# Mutating a nanobody against an Arthrobacter DUF397 protein

The starting design is a 125-residue nanobody (VHH), modelled against a DUF397 domain-containing protein from an unclassified Arthrobacter. Every structure and binding outcome here is computed, not measured.

Target sequence: MIPKTVSELQYQIAQTRISPASYSIGEFGDDRSCIVQAPDGDWETFNGERGKKLDLRRWDDEGDACVFFVGTLWAQTMQLLHKDNL

Starting design: QVQLVESGGGSVQAGGSLRLSCAASGSTFSILSMGWFRQAPGKEREGVAALHVFGGTTYYANSVKGRFTVSLDNAKNTVYLQMNSLKPEDTALYYCAALLIVYDRDGDKSLPFYWGQGTQVTVSA

The predicted pose of the binder on its target:
């Protein structure tokens, strides 16, 4: 099932072997992949580093941001995202 | 509905090079992420190299950094793994894998995950 919200995303990622240290959902985190909502209501995906947002992308749709984020975590961690995971 | 077909495996002496290909075909889809995994006899399958298609970012296992390069030809829906400076330790069955985006008729997205059949790489001393 594809996550359409960050709440669904968090629940689904928690069912995987992906380390919680690899990502931050809902808030900035250094040295990890982040997905957060900006003050204007748009969604942001980026890599946190020393207080800065690297490779920043903005999304007007929460579901699109979630899909992009899943792809990032899959590729970054090279975790087995087959039938038993997301 | 979608098939991944690997090619380019074979035997080579240490220090040699091989280029693996993985072509995706079938129903209409977009590729979200693709990667290469390998499994040597008696070992667990491990990630080798991966890329996030939309972001263009690539990732590598430490054991292959500087020797292997993953790349994508979007026009052909084909991912490549260029393997240089091969070592006997690289001997394994290599699989490609892809995470796709597919729209169903209700407008919902799905993220089906596909594996290829694998291609053997053998590196002799």

Residues are numbered sequentially along each chain, without an antibody numbering scheme.

The nanobody sits against a largely helical stretch of the target, from Val67 to Gln76. The binder's Ser33, Phe37, Ala97, Leu99 and Phe113 gather around the target's Trp74. In CDR2, His52 hydrogen-bonds to the target's Phe68 backbone and to Thr72, while in CDR3, Lys109 forms a salt bridge with the target's Asp64.

Each round mutates the baseline, meaning the best design so far, and is compared with it.

## Round 1: Ser110→Leu

Q: What does Ser110→Leu do to predicted binding?

A: It impairs predicted binding, and the baseline stays. Ser110, in CDR3, has no steady contact with the target, yet the leucine variant cannot be placed with confidence. Lost contacts do not explain this. The larger, greasier side chain may disturb the loop between Lys109 and Leu111, which both touch the target's Ile2.

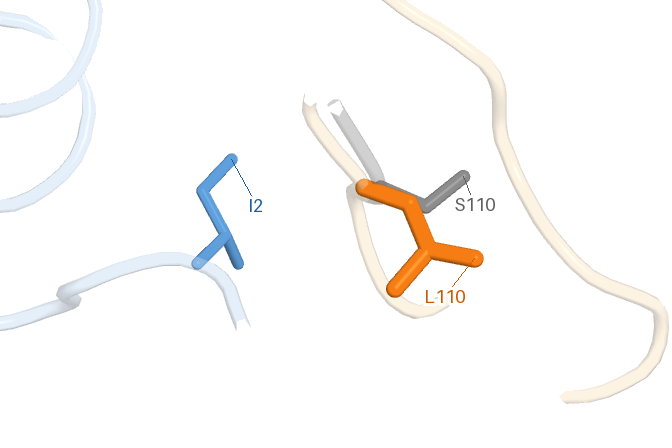
Ser110→Leu laid onto the baseline's pose near the target's Ile2, with the old side chain gray, the new one orange and target residues blue. Each close-up shows one of several predicted models, with close polar atoms joined by dashes; the text goes by what most predictions agree on, which may be fewer bonds.

## Round 2: Ser33→Asp

Q: Is Ser33→Asp expected to make the binder stick better?

A: No, predicted binding is worse, and the mutation is dropped. Ser33, in CDR1, hydrogen-bonds to the backbone of the target's Gly71 and rests against Trp74. Aspartate yields no reliable pose, plausibly because a charge is costly to bury against this mostly nonpolar surface.

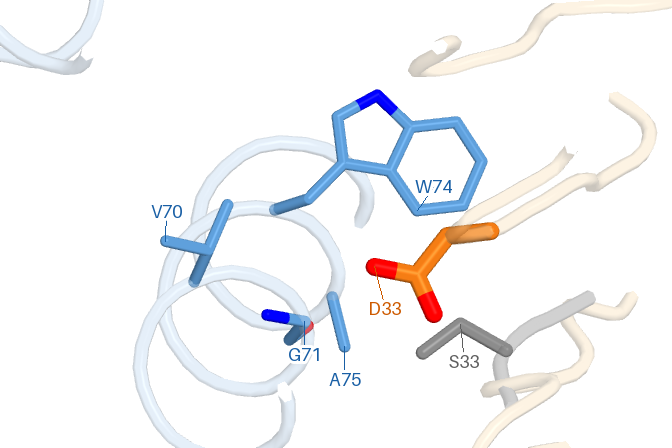
Ser33→Asp with the target's Val70, Gly71, Trp74 and Ala75.

## Round 3: Leu32→Ile

Q: Would the Leu32→Ile variant be preferred over the baseline?

A: No, neither is predicted to bind better, so leucine stays. In CDR1, Leu32 touches the target's Val67 and Gly71, whereas isoleucine reaches only Val67. An equally sized hydrophobic side chain apparently serves about as well, even without the Gly71 contact.

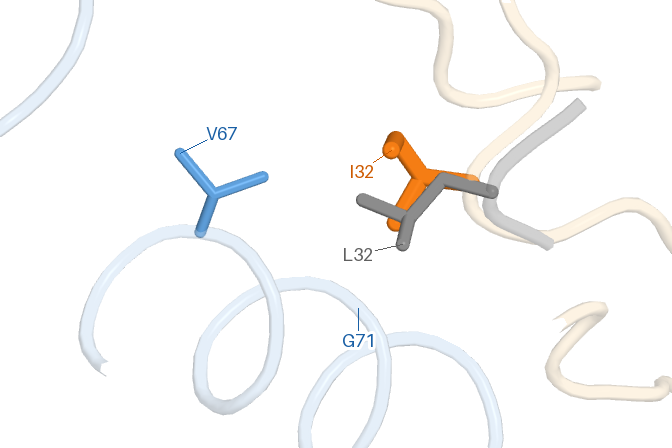
Leu32→Ile with the target's Val67 and Gly71.

## Round 4: Gly35→Pro, Tyr59→Met and Asp108→Glu

Q: How do Gly35→Pro, Tyr59→Met and Asp108→Glu together affect predicted affinity?

A: Predicted affinity decreases, and none is kept. The binder's Gly35 only grazes the target's Trp74, Tyr59 lies against Ala75 and Gln76, and Asp108 has no lasting contact. The variant's position on the target is uncertain. Proline could distort the backbone, and methionine lacks tyrosine's flat ring, but the effects cannot be separated.

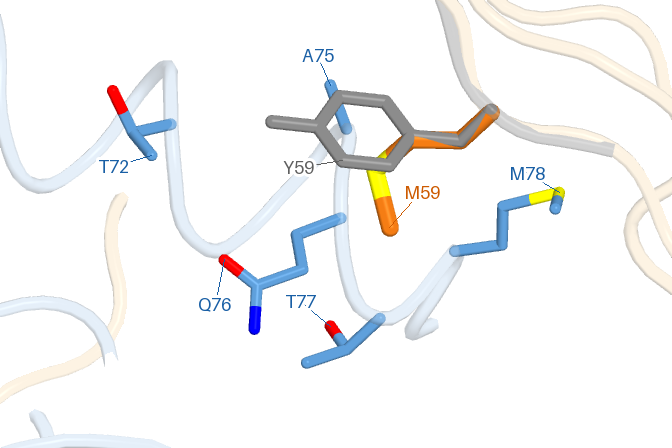
Tyr59→Met laid onto the baseline's pose, with the target's Thr72, Ala75, Gln76 and Met78.

## Round 5: Ser33→Asp, Ala50→Pro and Ile101→Leu

Q: What do Ser33→Asp, Ala50→Pro and Ile101→Leu do to modelled binding?

A: They impair modelled binding and are discarded. Ala50, in CDR2, sits against the target's Ala75 and Met78, and Ile101, in CDR3, meets Val67. No dependable pose emerges. Aspartate at binder position 33 is already unfavorable alone, so this says little about the other two mutations.

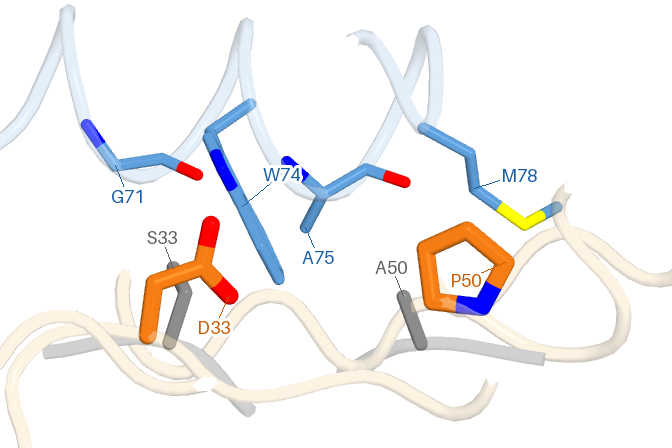
Ala50→Pro and Ser33→Asp laid onto the baseline's pose, with the target's Gly71, Trp74, Ala75 and Met78.

## Round 6: Ser33→Tyr, His52→Ile and Lys109→Val

Q: Are Ser33→Tyr, His52→Ile and Lys109→Val expected to help the binder stick?

A: No, predicted binding worsens, and the baseline stands. The complex is too uncertain to show new contacts. Isoleucine cannot reproduce His52's side-chain hydrogen bonding to the target helix, valine cannot replace Lys109's salt bridge to the target's Asp64, and tyrosine may crowd the target's Trp74. Any of these could contribute.

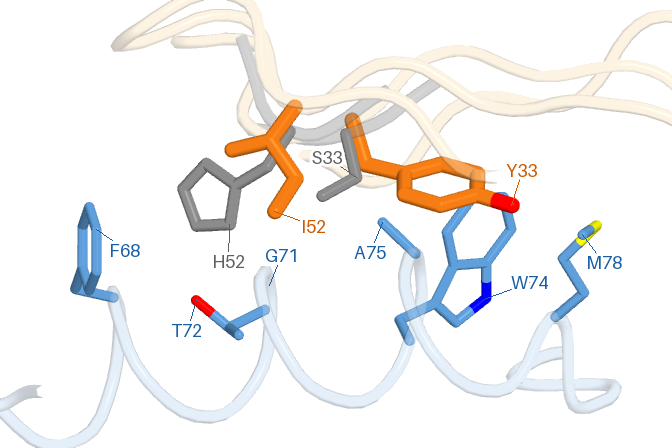
His52→Ile and Ser33→Tyr laid onto the baseline's pose, with the target's Phe68, Gly71, Thr72 and Trp74.

## Round 7: Ser33→Leu, Phe54→Asp and Lys109→Ser

Q: Would a variant with Ser33→Leu, Phe54→Asp and Lys109→Ser be preferred?

A: No, the baseline is predicted to bind better and is retained. Phe54, in CDR2, leans on the target's Phe68 and hydrogen-bonds through its backbone to Arg57. The variant has no trustworthy pose. It puts a charge beside that aromatic ring, removes the binder's salt-bridging lysine and enlarges its residue 33, so no single cause stands out.

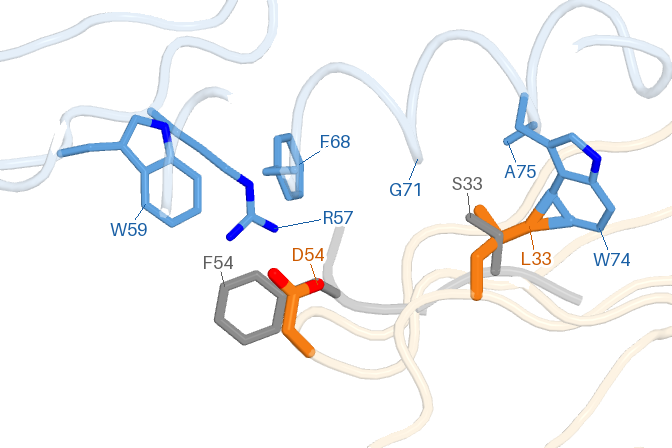
Ser33→Leu and Phe54→Asp with the target's Arg57, Phe68, Gly71 and Trp74.

## Round 8: Ser33→Leu

Q: How does Ser33→Leu alone affect predicted affinity?

A: Predicted affinity decreases, so serine stays. Where serine fits against the target's Gly71 and Trp74, leucine leaves the binding arrangement unresolved. With both a charged and a hydrophobic replacement faring poorly, limited room is a plausible common cause, though the loss of serine's hydrogen bond could also matter.

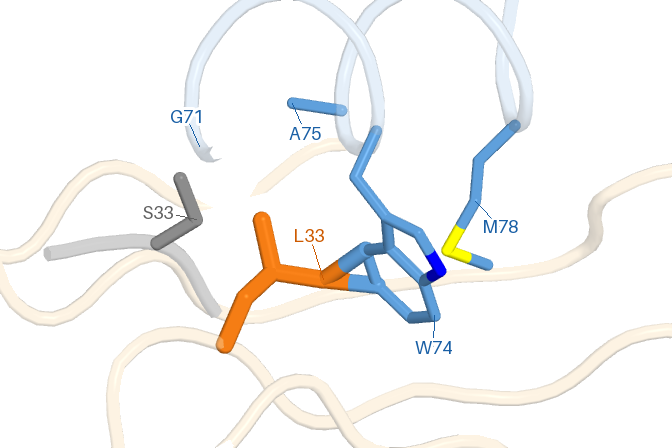
Ser33→Leu with the target's Gly71, Trp74, Ala75 and Met78.

## Round 9: Tyr59→Arg

Q: What does Tyr59→Arg do to predicted binding?

A: It impairs predicted binding and is set aside. Tyr59, in CDR2, covers the target's Ala75 and Gln76, while the arginine variant has no convincing placement. A flexible, charged chain probably covers this uncharged patch less well than a ring. That would also fit round 4, although methionine is not tested alone there.

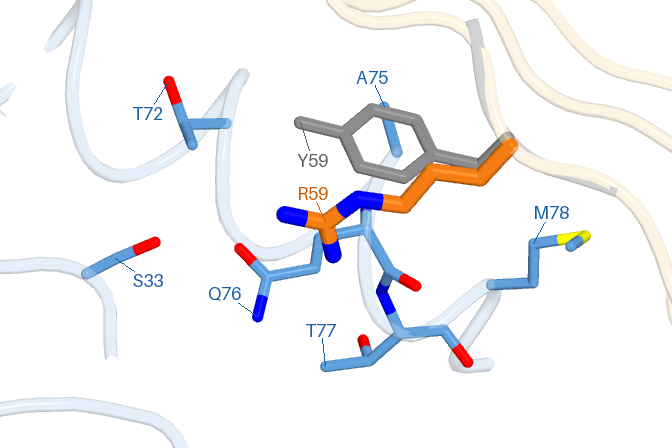
Tyr59→Arg laid onto the baseline's pose, with the target's Thr72, Ala75, Gln76 and Met78.

## Round 10: Phe54→Ile

Q: Is Phe54→Ile expected to make the binder stick better?

A: Yes, it improves predicted binding and enters the baseline. Isoleucine keeps the contact with the target's Phe68 but loses the backbone hydrogen bond to Arg57. The contacts alone do not explain the gain. A more compact hydrophobic side chain may simply fit better beside the target's ring.

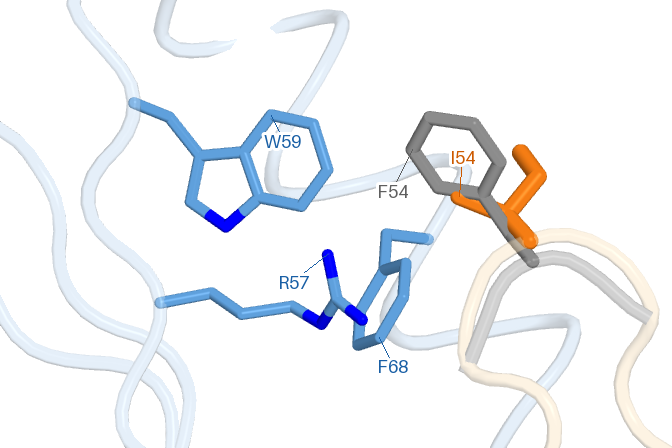
Phe54→Ile with the target's Arg57, Trp59 and Phe68.

## Round 11: Phe113→Asn

Q: Would the Phe113→Asn variant be preferred over the baseline?

A: Yes, it is predicted to bind better, so Asn113 joins Ile54. In the baseline, this CDR3 phenylalanine touches the target's Trp74 and Leu80. Asparagine instead hydrogen-bonds to Trp74, while the binder's His52 loses its bond to the target's Thr72 backbone. Tryptophan is mostly nonpolar but carries a ring NH, and a small polar partner seems to suit it here better than extra bulk.

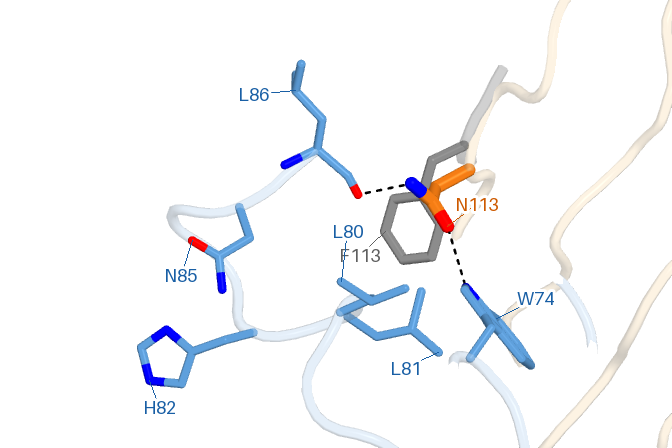
Phe113→Asn with the target's Trp74, Leu80, Leu81 and His82.

## Round 12: Ser33→Ala

Q: How does Ser33→Ala affect predicted affinity?

A: There is no discernible effect on predicted affinity, and the baseline keeps serine. Alanine gives up the hydrogen bond to the target's Gly71 but still touches Trp74. That bond therefore appears dispensable, which points to size, and possibly charge for aspartate, as the trouble with the earlier replacements.

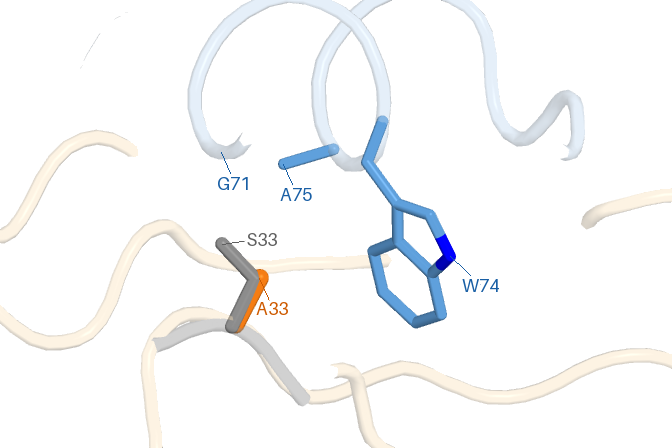
Ser33→Ala with the target's Gly71, Trp74 and Ala75.

## Round 13: Leu111→Phe

Q: What does Leu111→Phe do to modelled binding?

A: It impairs modelled binding, so leucine remains. Leu111, in CDR3, spans the target's Ile2 and Val70. Phenylalanine keeps Ile2 but trades Val70 for Val67. Elsewhere, the binder's Lys109 loses its salt bridge to Asp64, and His52 regains its bond to the Thr72 backbone. The rigid ring may fit this aliphatic patch less well and nudge the loop.

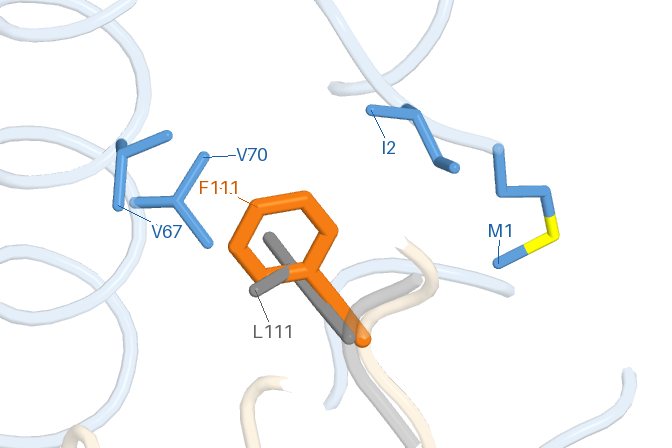
Leu111→Phe with the target's Met1, Ile2, Val67 and Val70.

## Round 14: Asn113→Tyr

Q: Is Asn113→Tyr expected to make the binder stick better?

A: No, predicted binding is worse, and asparagine is retained. Tyrosine loses the hydrogen bond to the target's Trp74 and lies against Leu80 and Leu81 instead. The binder's His52 gains bonds to the backbone and side chain of the target's Thr72, evidently without compensating. Both aromatic residues tried at binder position 113 trail asparagine, suggesting that its bond to Trp74 is worth more than contact with the leucines.

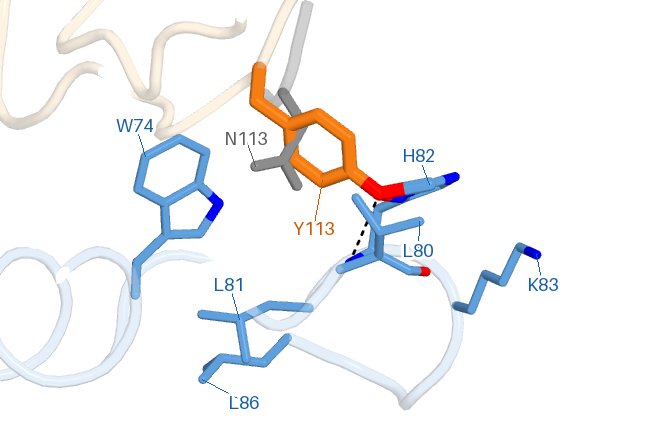
Asn113→Tyr with the target's Trp74, Leu80, Leu81 and His82.

## Round 15: Ser33→Ala, Thr57→Lys and Asp108→Asn

Q: Would a variant with Ser33→Ala, Thr57→Lys and Asp108→Asn be preferred?

A: Yes, it is predicted to bind better, and all three are carried forward. Thr57, in CDR2, has no steady target contact, but the longer, positive lysine reaches the target's Asp55 and forms a salt bridge. The binder's Ala33 again touches Trp74 without bonding to Gly71, and residue 108 still makes no lasting contact. His52 recovers its bond to the target's Thr72 backbone, while Lys109 loses its bridge to Asp64.

Since Ser33→Ala alone is neutral, the new salt bridge is an attractive explanation. However, Thr57→Lys is not isolated, and removing Asp108's charge may also help.

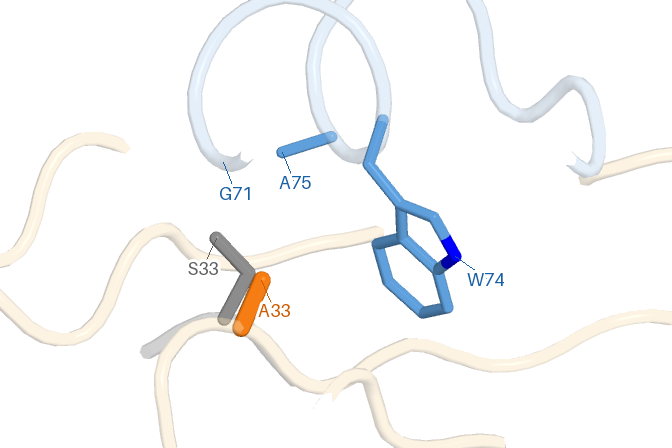
Ser33→Ala with the target's Gly71, Trp74 and Ala75.

## Round 16: Leu51→Ala, Leu99→Phe and Leu111→Ala

Q: How do Leu51→Ala, Leu99→Phe and Leu111→Ala together affect predicted affinity?

A: Predicted affinity falls sharply, and all three are rejected. The binder's Leu51 only brushes the target's Ala75, but Leu99 contacts Val70 and Trp74, and Leu111 contacts Ile2 and Val70. The variant settles into no credible pose. Enlarging one CDR3 leucine while shrinking another may spoil the fit around Val70, though each mutation's share is unknown.

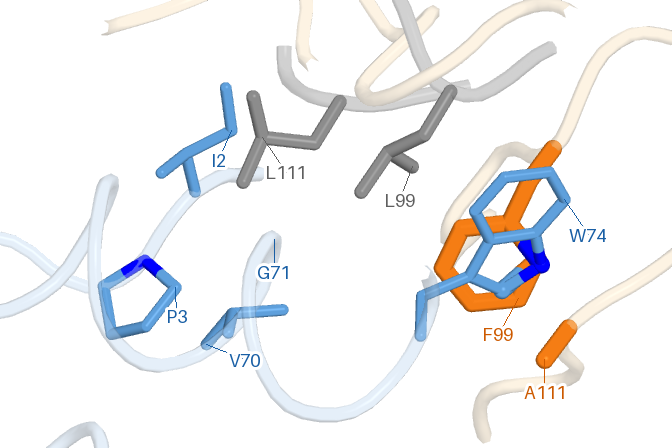
Leu99→Phe and Leu111→Ala with the target's Ile2, Val70, Gly71 and Trp74.

## The resulting design

The best design is the round 15 variant, carrying Ser33→Ala, Phe54→Ile, Thr57→Lys, Asp108→Asn and Phe113→Asn. It is predicted to bind far better than the starting design, and its interface is modelled with confidence.

Final design: QVQLVESGGGSVQAGGSLRLSCAASGSTFSILAMGWFRQAPGKEREGVAALHVIGGKTYYANSVKGRFTVSLDNAKNTVYLQMNSLKPEDTALYYCAALLIVYDRDGNKSLPNYWGQGTQVTVSA

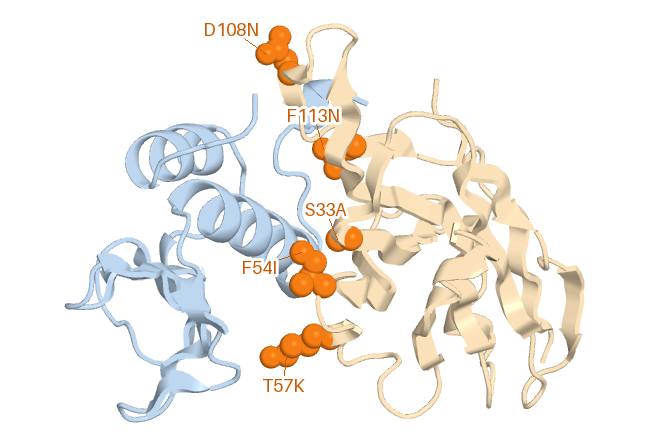
The whole final complex, with the target pale blue, the binder pale orange and side chains that differ from the start as orange spheres.

## What this target wants from a binder

The predictions favor close, mostly nonpolar coverage of the target helix. Around the target's Trp74, that means serine or alanine at binder position 33 and a hydrogen-bonding asparagine at 113, alongside Ala97 and Leu99.

Medium-sized aliphatic side chains suit the neighboring patches: leucine or isoleucine at binder position 32 against Val67, isoleucine at 54 against Phe68, and leucine at 111 against Ile2 and Val70. The best model also keeps the binder's Tyr59 over Ala75 and Gln76, Phe37 and Ala50 against Met78, and His52 bonded to the helix backbone, although those last three are never varied alone.

Lysine at binder position 57, paired with the target's Asp55, belongs to the favored combination, whereas Lys109's bridge to Asp64 appears expendable.

The predictions disfavor bulk or negative charge at binder position 33, arginine at 59, leucine at 110, phenylalanine at 111 and aromatic rings at 113. Prolines at 35 and 50 appear only in unfavorable combinations, so the case against them is weaker.